Substitutions in a nanobody against a bacterial CarD family transcriptional regulator

Target, a CarD family transcriptional regulator or one domain of it: MYMFGIGDLAVYPGYGVGKIVDIETKEICGSMTEFLAIELIENGSKLFVPKAAAKSKGLRPIIGEDEVENILTVLQTERTAKEKKLDTQTWNRRHREYMEKIKTGSVIEIAQVMRDLYILQGEKELSSGEKNMLDQAKGLLVREVSIATNTDESEVEEEIRSVFISPSAEMPEAQI

Starting nanobody (VHH), the binder: EVQLVESGGGLVQAGGSLRLSCVASGITSSSKKMAWYRQPPGNERDWVATIGKLTTKYADSVKGRFTVSRDNAKNTLYLQMNSLEPEDTATYYCWDADAKIWGQGTLVTVSS

The two are predicted to dock like this:
């Protein structure tokens, strides 16, 4: 059911949300091949993906309401013992595991990366590498959820972060 | 001028259920974050549940028993309380995080 046309939004694994800005035809090995020209929303970079390979490369439409609910469920679900064990590994190992998840393009796996790092942030100051990884995962997930729910990115980010804030931090501020 | 009015409190036996309502007046339907708090007799106000535009969140003591929801068409926040315990006895308050206002509270008494 993925029929991408000019003007459509799409998600490319590891790169995030982009807009189909053109469909270009090129001759490759004697065959005329159509390419989707995708402009990434984050930075304006263009990617060219063979139209015939788009689905197998993981190109997909923006997630729907059901998948947003699944993401929020993952963020609020207590981690298994196996999932918690990754926290004790070296940064090099953790970084590799997190990058593998991000490269799948799976919003559920990206949410797991965010969950790990937000939980850790509540326990200690994140290293610069950990902060950078959180920012990367956050940029991918928050932007897509923002578009899917028609909600400002800052509001999406704040709601997600609040899942991991202690109950005492939710006490109301004094009014002036 | 936003005002919050809670209702639905009362006396209920342990194991019973109540549904609290919080009606907001003078506000557009765009309130983003609202919450329920409760104040047991002689104690400090404790957080119970929060509902945002995207998420819901519950205190550990009420997970699985309480459900927060809202009806934007009626500007009403709900708290469905099931399997009530005497420890749930408290005055329940509605909080609008955007307007930064409290409701006046509704008393819930759970008898054994």
């Amino acid at each position: 059911m993925y029929m991408f046309g000019i003007g459509d939004l799409a998600v490319y694994p590891g790169y995030g949300v982009g807009k189909i800005v053109d469909i270009e035809t090129k001759e490759i090995c004697g065959s005329m091949t159509e390419f989707l020209a995708i402009e990434l929303i984050e930075n304006g970079s263009k990617l060219f993906v063979p139209k015939a390979a788009a689905k197998s490369k993981g190109l997909r439409p923006i997630i729907g309401e059901d998948e947003v609910e699944n993401i929020l469920t993952v963020l609020q679900t207590e981690r298994t013992a196996k999932e918690k064990k990754l926290d004790t590994q070296t940064w090099n190992r953790r970084h590799r595991e997190y990058m593998e998840k991000i490269k799948t393009g799976s919003v559920i796996e990206i949410a797991q990366v965010m969950r790990d790092l937000y939980i850790l942030q509540g326990e200690k100051e994140l290293s610069s590498g950990e902060k950078n990884m959180l920012d990367q995962a956050k940029g991918l997930l928050v932007r897509e959820v923002s578009i899917a729910t028609n909600t400002d990115e800052s509001e999406v980010e704040e709601e997600i972060r609040s899942v991991f804030i202690s109950p005492s931090a939710e006490m109301p501020e004094a009014q002036i | 001028e936003v005002q919050l009015v809670e209702s639905g409190g009362g006396l209920v036996q342990a194991g019973g259920s109540l549904r609290l309502s919080c009606v907001a007046s003078g506000i557009t339907s765009s309130s983003k974050k609202m919450a329920w708090y409760r104040q047991p007799p002689g104690n400090e106000r404790d957080w119970v549940a929060t509902i945002g535009k995207l998420t819901t969140k519950y205190a550990d003591s009420v997970k699985g028993r309480f459900t927060v929801s809202r009806d934007n068409a009626k500007n009403t926040l709900y708290l469905q309380m099931n399997s009530l315990e005497p420890e749930d006895t408290a005055t329940y308050y509605c909080w609008d995080a955007d307007a930064k206002i409290w409701g006046q509270g509704t008393l819930v008494t759970v008898s054994s």

Residues are numbered sequentially along each chain, without an antibody numbering scheme. All structures and binding outcomes here are computational estimates, and none has been measured.

The site combines an acidic helical surface with the target's C-terminal tail. In the binder's CDR2 loop, the backbones of K53, L54 and T55 hydrogen bond to target E159, while K32 in CDR1 forms a salt bridge with target E155. The binder's Y37, W47, W95 and W102 lie against the tail, between target P167 and P172. Each step is compared with the baseline, the best design so far.

Step 1. I101L, when placed in the baseline, is predicted to leave binding about where it was. Neither isoleucine nor leucine at this CDR3 position touches the target steadily, so exchanging the two hydrophobic isomers probably matters little. The starting design remains the baseline.

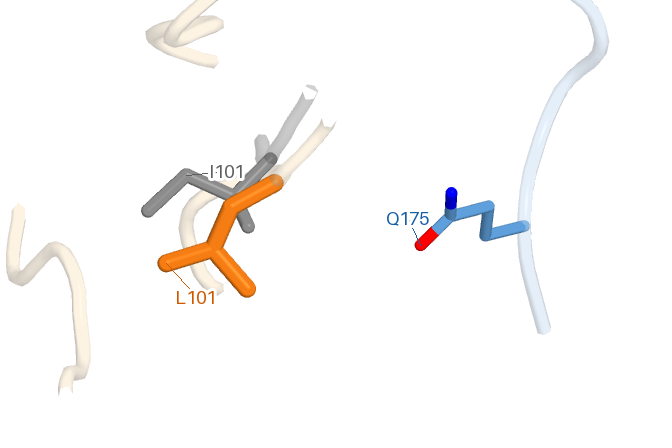
I101L near target Q175, with the old side chain in gray, the new one in orange and target residues in blue. The close-ups each come from a single predicted structure, whose polar contacts are dashed; a bond that most other predictions lack is treated as absent in the text.

Step 2. With L54F+K57Y+A99G in place, the binder is predicted to underperform the baseline. The original L54 rests against target T149, V156 and E159. K57 hydrogen bonds to the backbone of target S162 and I165 and pairs with E170, a salt bridge tyrosine cannot make. A99 has no steady contact. The variant has no reliable modelled position on the target, so the loss cannot be traced to one substitution, and all are dropped.

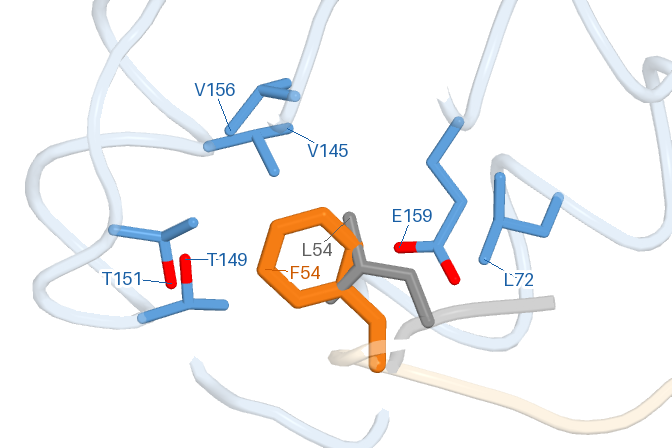
L54F among target L72, T149, V156 and E159.

Step 3. The binder with T50Q+I101V falls short of the baseline in predicted binding. T50, in CDR2, only grazes target E170, and I101 makes no lasting contact. The longer glutamine might crowd its surroundings, but the variant's placement is uncertain and the contacts offer no explanation. Neither substitution is kept.

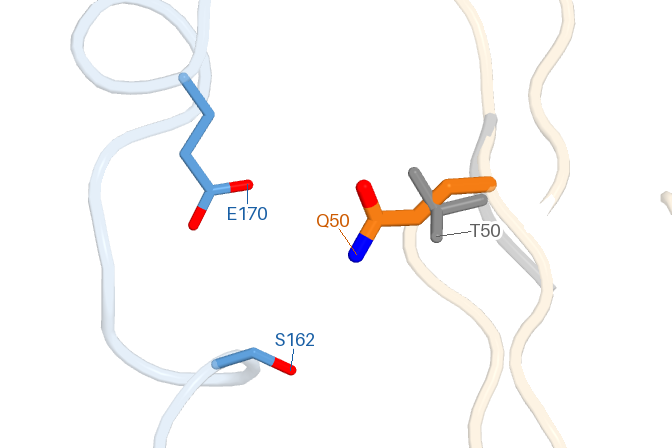
T50Q beside target S162 and E170.

Step 4. The G52T+K57W variant is expected to bind worse. G52, in CDR2, only brushes target E159, and threonine adds a branch close to the backbone there. Tryptophan replaces K57's flexible, charged chain with a rigid ring system. Either could be unwelcome, but no convincing complex emerges to show which, and the baseline stands.

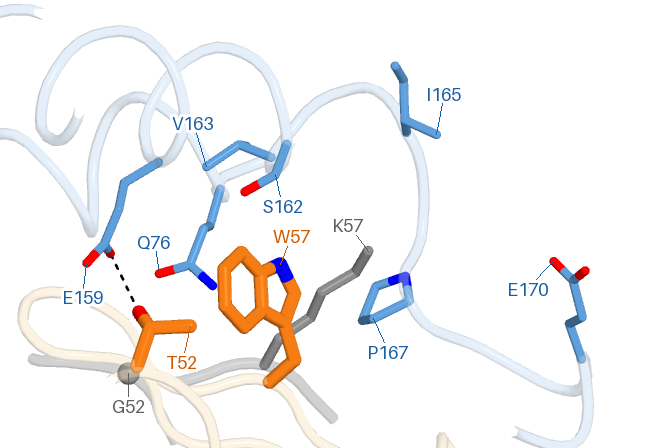
G52T+K57W with target E159, S162, I165 and E170.

Step 5. K53H shifts predicted binding unfavorably and is discarded. K53 bonds to target E159 through its backbone, which histidine could also do, yet the variant finds no dependable pose. A shorter, mostly neutral side chain may suit this acidic surface less well than lysine.

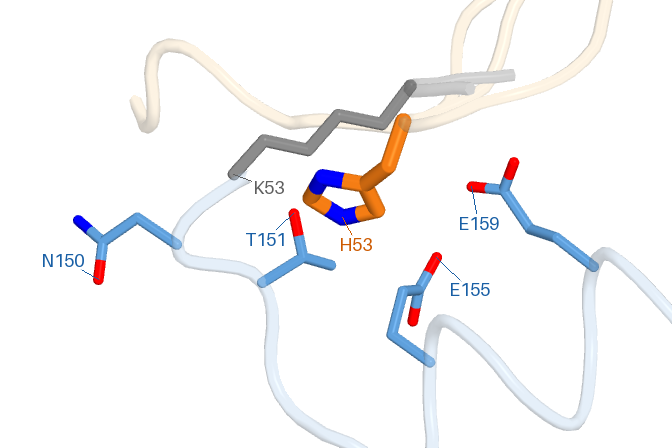
K53H near target N150, T151, E155 and E159.

Step 6. With G52Y+T55R+I101Q in place, the binder is computed to underperform the baseline. T55 touches target L72 and hydrogen bonds to E159 with both backbone and side chain. Arginine could complement E159's charge, but it is much larger, and tyrosine adds further bulk to the same loop. Crowding is only a guess, since the complex is poorly defined. The set is dropped.

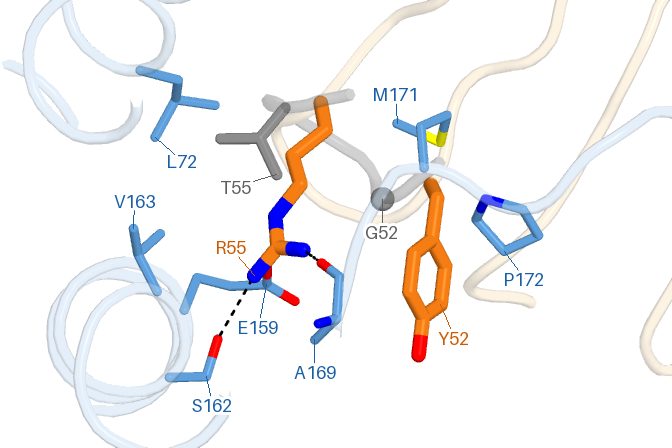
G52Y+T55R with target L72, E159, S162 and V163.

Step 7. The binder with L54R+T55A+K100P trails the baseline in the prediction. Arginine puts a charge where L54 meets target T149 and V156, and alanine lacks the hydroxyl that T55 offers E159. Proline constrains CDR3 at a position with no steady contact. Without a trustworthy pose these possible costs cannot be separated, and none of the substitutions is kept.

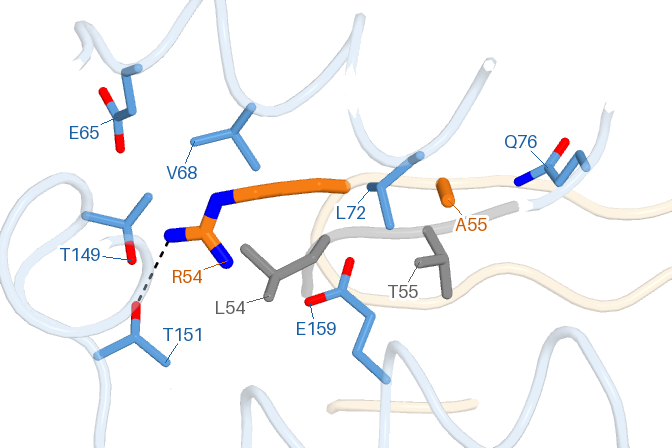
L54R+T55A with target L72, T149, T151 and E159.

Step 8. The T55Q+K57Q+W95L variant is predicted to bind better. Q55 keeps threonine's contact with target L72 and its backbone bond to E159, and now hydrogen bonds to target Q76 and to the backbone of E159. Q57 gives up lysine's backbone partners and the salt bridge with target E170, instead bonding to S162 and touching V163. Glutamine's amide can both donate and accept hydrogen bonds, which may suit these polar neighbors.

In CDR3, the smaller L95 still lies against target P172. The binder's K100 now meets P172 too, and W102 gains contact with target M171 and the backbone of E173, while K32 loses target E155. The gain belongs to the three substitutions together, and this variant becomes the baseline.

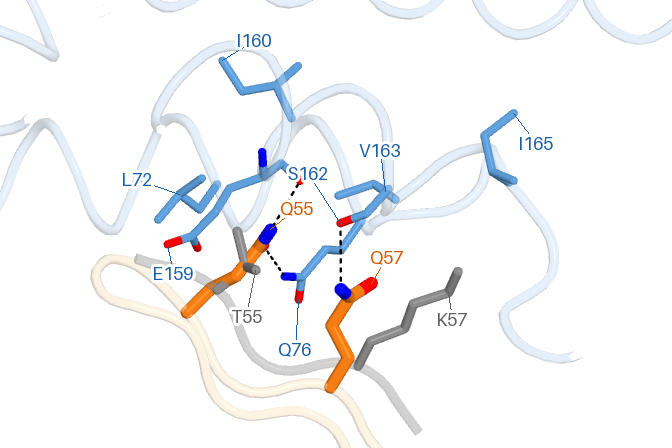
T55Q+K57Q with target L72, Q76, E159, S162 and V163.

Step 9. S31I+Q55D+Q57H, when placed in the baseline, shifts predicted binding sharply for the worse. S31, in CDR1, hardly reaches target E155, but both glutamines make hydrogen bonds to the target. Aspartate at 55 is shorter and brings negative charge toward target E159, a plausible penalty, though no settled pose confirms it. The baseline is unchanged.

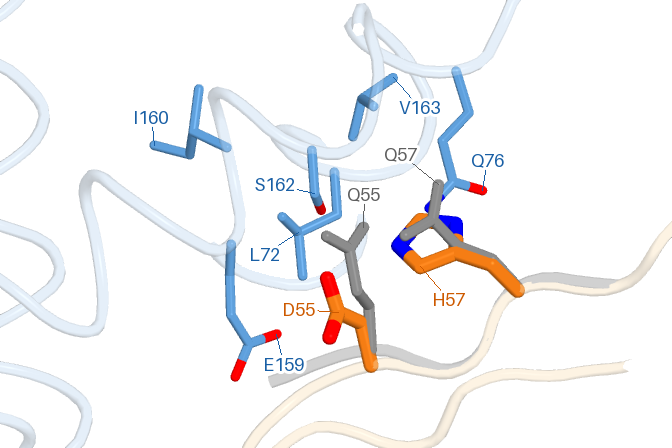
Q55D+Q57H laid onto the earlier design's pose, with target Q76, E159, S162 and V163.

Step 10. With S31D+G52N in place, the binder is expected to underperform the baseline by a wide margin. The original residues only skim target E155 and E159, respectively. D31 could repel E155, and N52 adds a short polar group where there was no side chain. The variant cannot be placed with confidence, and both substitutions are discarded.

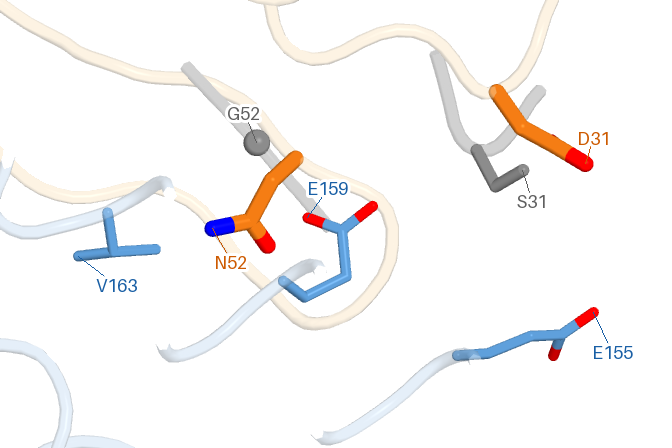
S31D+G52N near target E155 and E159.

Step 11. The binder with L54F falls far below the baseline in predicted binding. Leucine fits against target T149, V156 and E159, whereas the phenylalanine variant has no well-defined pose. This substitution stands alone, so the loss is its own. The larger ring may not fit with the loop as it sits in this baseline, and L54 stays.

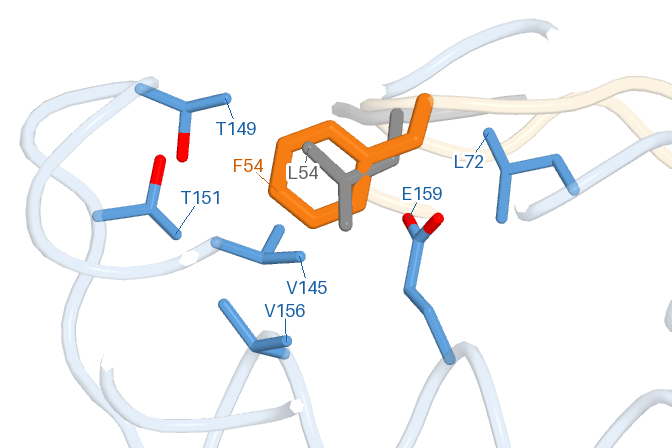
L54F with target V145, T149, V156 and E159.

Step 12. The G52M variant is predicted to bind far better. Where glycine scarcely touched target E159, methionine lies against both E159 and S162. Its unbranched, flexible chain probably fills space along the helix in a way that threonine, tyrosine or asparagine may not, although those were only tried in combinations.

Neighboring contacts shift as well. The binder's K32 regains target E155, and K53 hydrogen bonds to target T151. The gain comes despite L54 losing target V156 and K33 approaching the like-charged target R161. G52M joins the baseline.

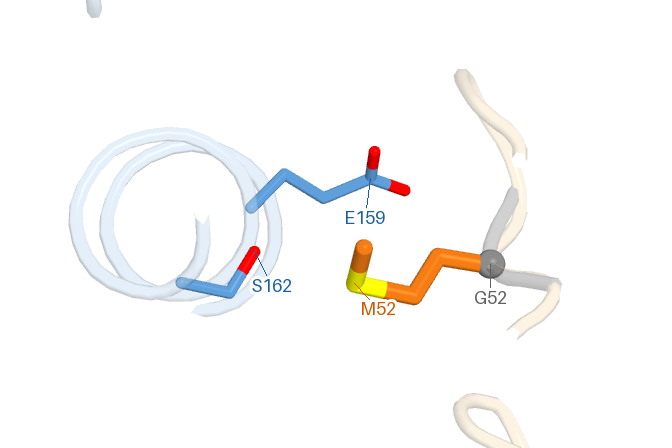
G52M beside target E159 and S162.

Step 13. L54K+L95A shifts predicted binding strongly in the unfavorable direction. L54 rests on target T149 and E159, and L95 on target P172. Lysine adds charge at one packing position and alanine removes most of the side chain at the other, so both parts of the interface may suffer. No reliable complex is modelled, and both leucines stay.

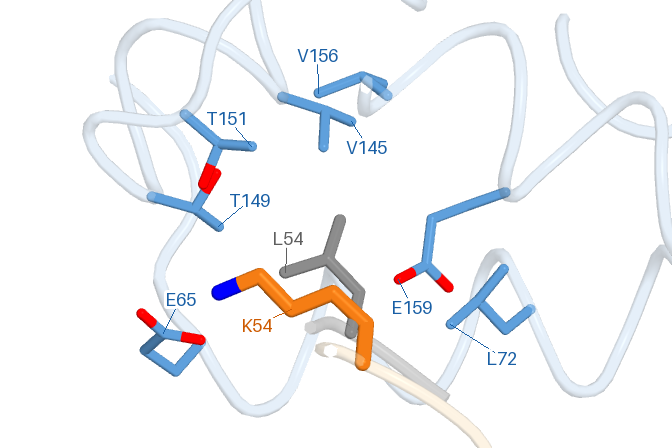
L54K among target L72, T149, V156 and E159.

Step 14. With K33P+M52L+K53S in place, the binder is computed to do far worse than the baseline. K33 forms salt bridges with target E158 and E170, and K53 reaches target N150, T151 and E155. Proline and serine have neither the charge nor the length of lysine, and leucine branches where M52 lies along the helix. Any of these could matter, but the pose is unresolved. The set is dropped.

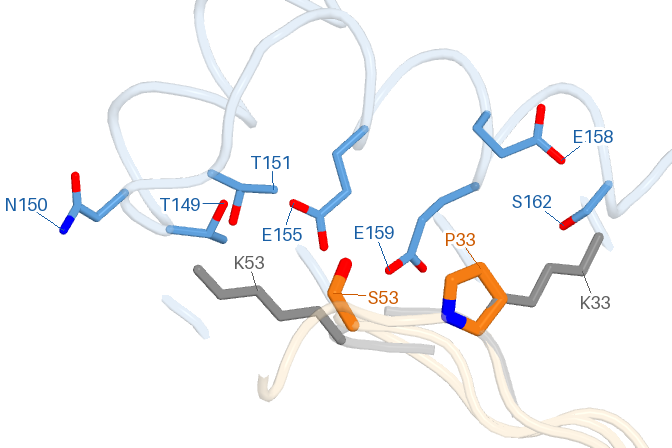
K33P+K53S laid onto the earlier design's pose, with target T151, E155, E158 and E159.

Step 15. The binder with K53Y+Q55R lags far behind the baseline in predicted binding. Tyrosine removes K53's charge near target E155, while arginine replaces the amide that bonds to target Q76 and E159. Moving a positive charge along the loop seems not to preserve the fit, though the variant's placement is too uncertain to say why. Neither is kept.

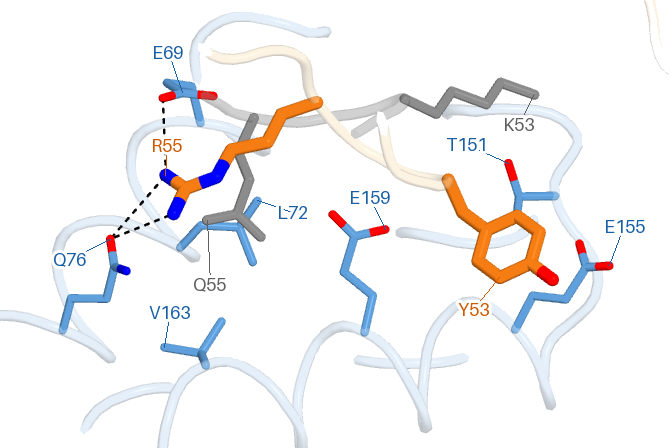
K53Y+Q55R with target L72, Q76, T151, E155 and E159.

Step 16. The K32N+L54D variant is expected to bind far worse. K32 lies against target E155, and L54 against target T149 and E159. The pair removes a positive charge and adds a negative one facing an acidic helix, making repulsion a reasonable suspect. No credible pose is available to check this, and the baseline holds.

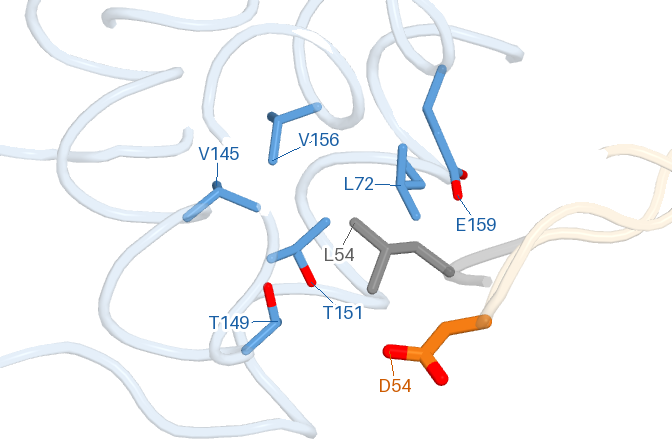
L54D laid onto the earlier design's pose, with target T149, V156 and E159.

Step 17. K32N+K53P+L54R, when placed in the baseline, lowers predicted binding greatly. N32 hydrogen bonds to target E155, and R54 touches target L72 and T149 while forming a salt bridge with E159. P53, however, has no backbone NH to donate. It loses K53's bond to target E159 along with the contacts at N150, T151 and E155. Elsewhere, the binder's K33 trades target E170 for S162, and Q55 loses target L72 and one of its bonds to E159. The losses appear to outweigh the new salt bridge, and the set is discarded.

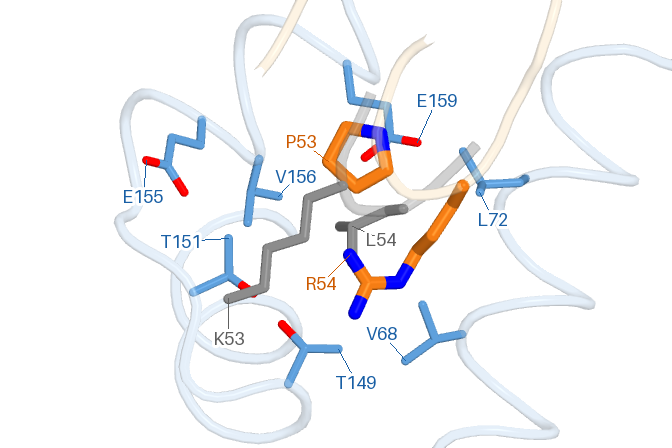
K53P+L54R with target L72, T149, T151, E155 and E159.

Step 18. With L54F+I101T in place, the binder is predicted to outperform the baseline. F54 keeps leucine's contacts with target T149 and E159 and extends to V68 and T151, while T101, like isoleucine, has no steady partner. The binder's K33 and Q57 gain bonds at target S162, although K33 loses target E170 and K53 gives up N150 and its packing against T151.

L54F alone was strongly unfavorable in step 11, before G52M. Methionine may have repositioned the loop so that the ring fits, but a contribution from I101T cannot be excluded. Both substitutions are kept.

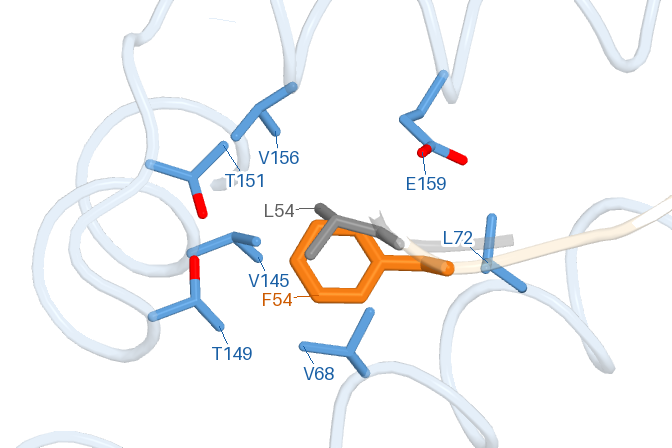
L54F with target V68, T149, T151 and E159.

The best design overall carries G52M+L54F+T55Q+K57Q+W95L+I101T and is predicted to bind far better than the starting nanobody.

Final sequence: EVQLVESGGGLVQAGGSLRLSCVASGITSSSKKMAWYRQPPGNERDWVATIMKFQTQYADSVKGRFTVSRDNAKNTLYLQMNSLEPEDTATYYCLDADAKTWGQGTLVTVSS

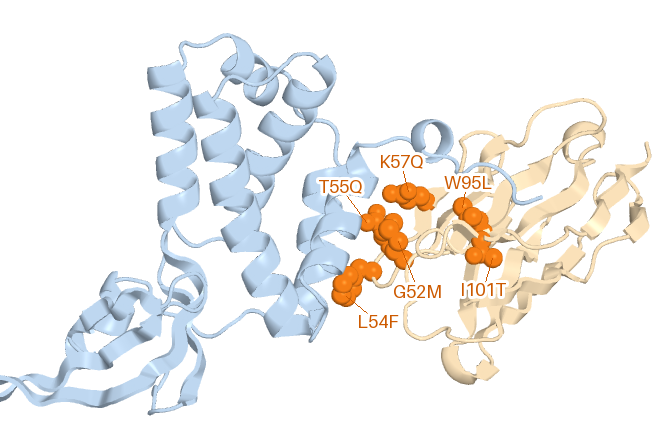
The whole final complex, with the target in pale blue, the binder in pale orange and side chains that differ from the start as orange spheres.

The predictions favor a binder whose CDR2 backbone, at positions 53 and 54, hydrogen bonds to target E159. Around that anchor, they favor a flexible methionine at 52 against target E159 and S162, and a hydrophobic residue at 54 against T149. Phenylalanine there reaches target V68, but is favored only alongside M52 and T101. Glutamines at 55 and 57 suit target Q76, E159 and S162, and lysines at 32, 33 and 53 meet target E155, E158 and T151. The target's tail, especially P167, M171 and P172, is covered mainly by the binder's aromatic and hydrophobic Y37, W47, L95 and W102.

The predictions disfavor replacing K53, putting a charge of either sign at 54 or 55, and adding acidic residues opposite the acidic helix. Most of those warnings come from combined substitutions, so they are less certain than the single-substitution results for K53H and G52M.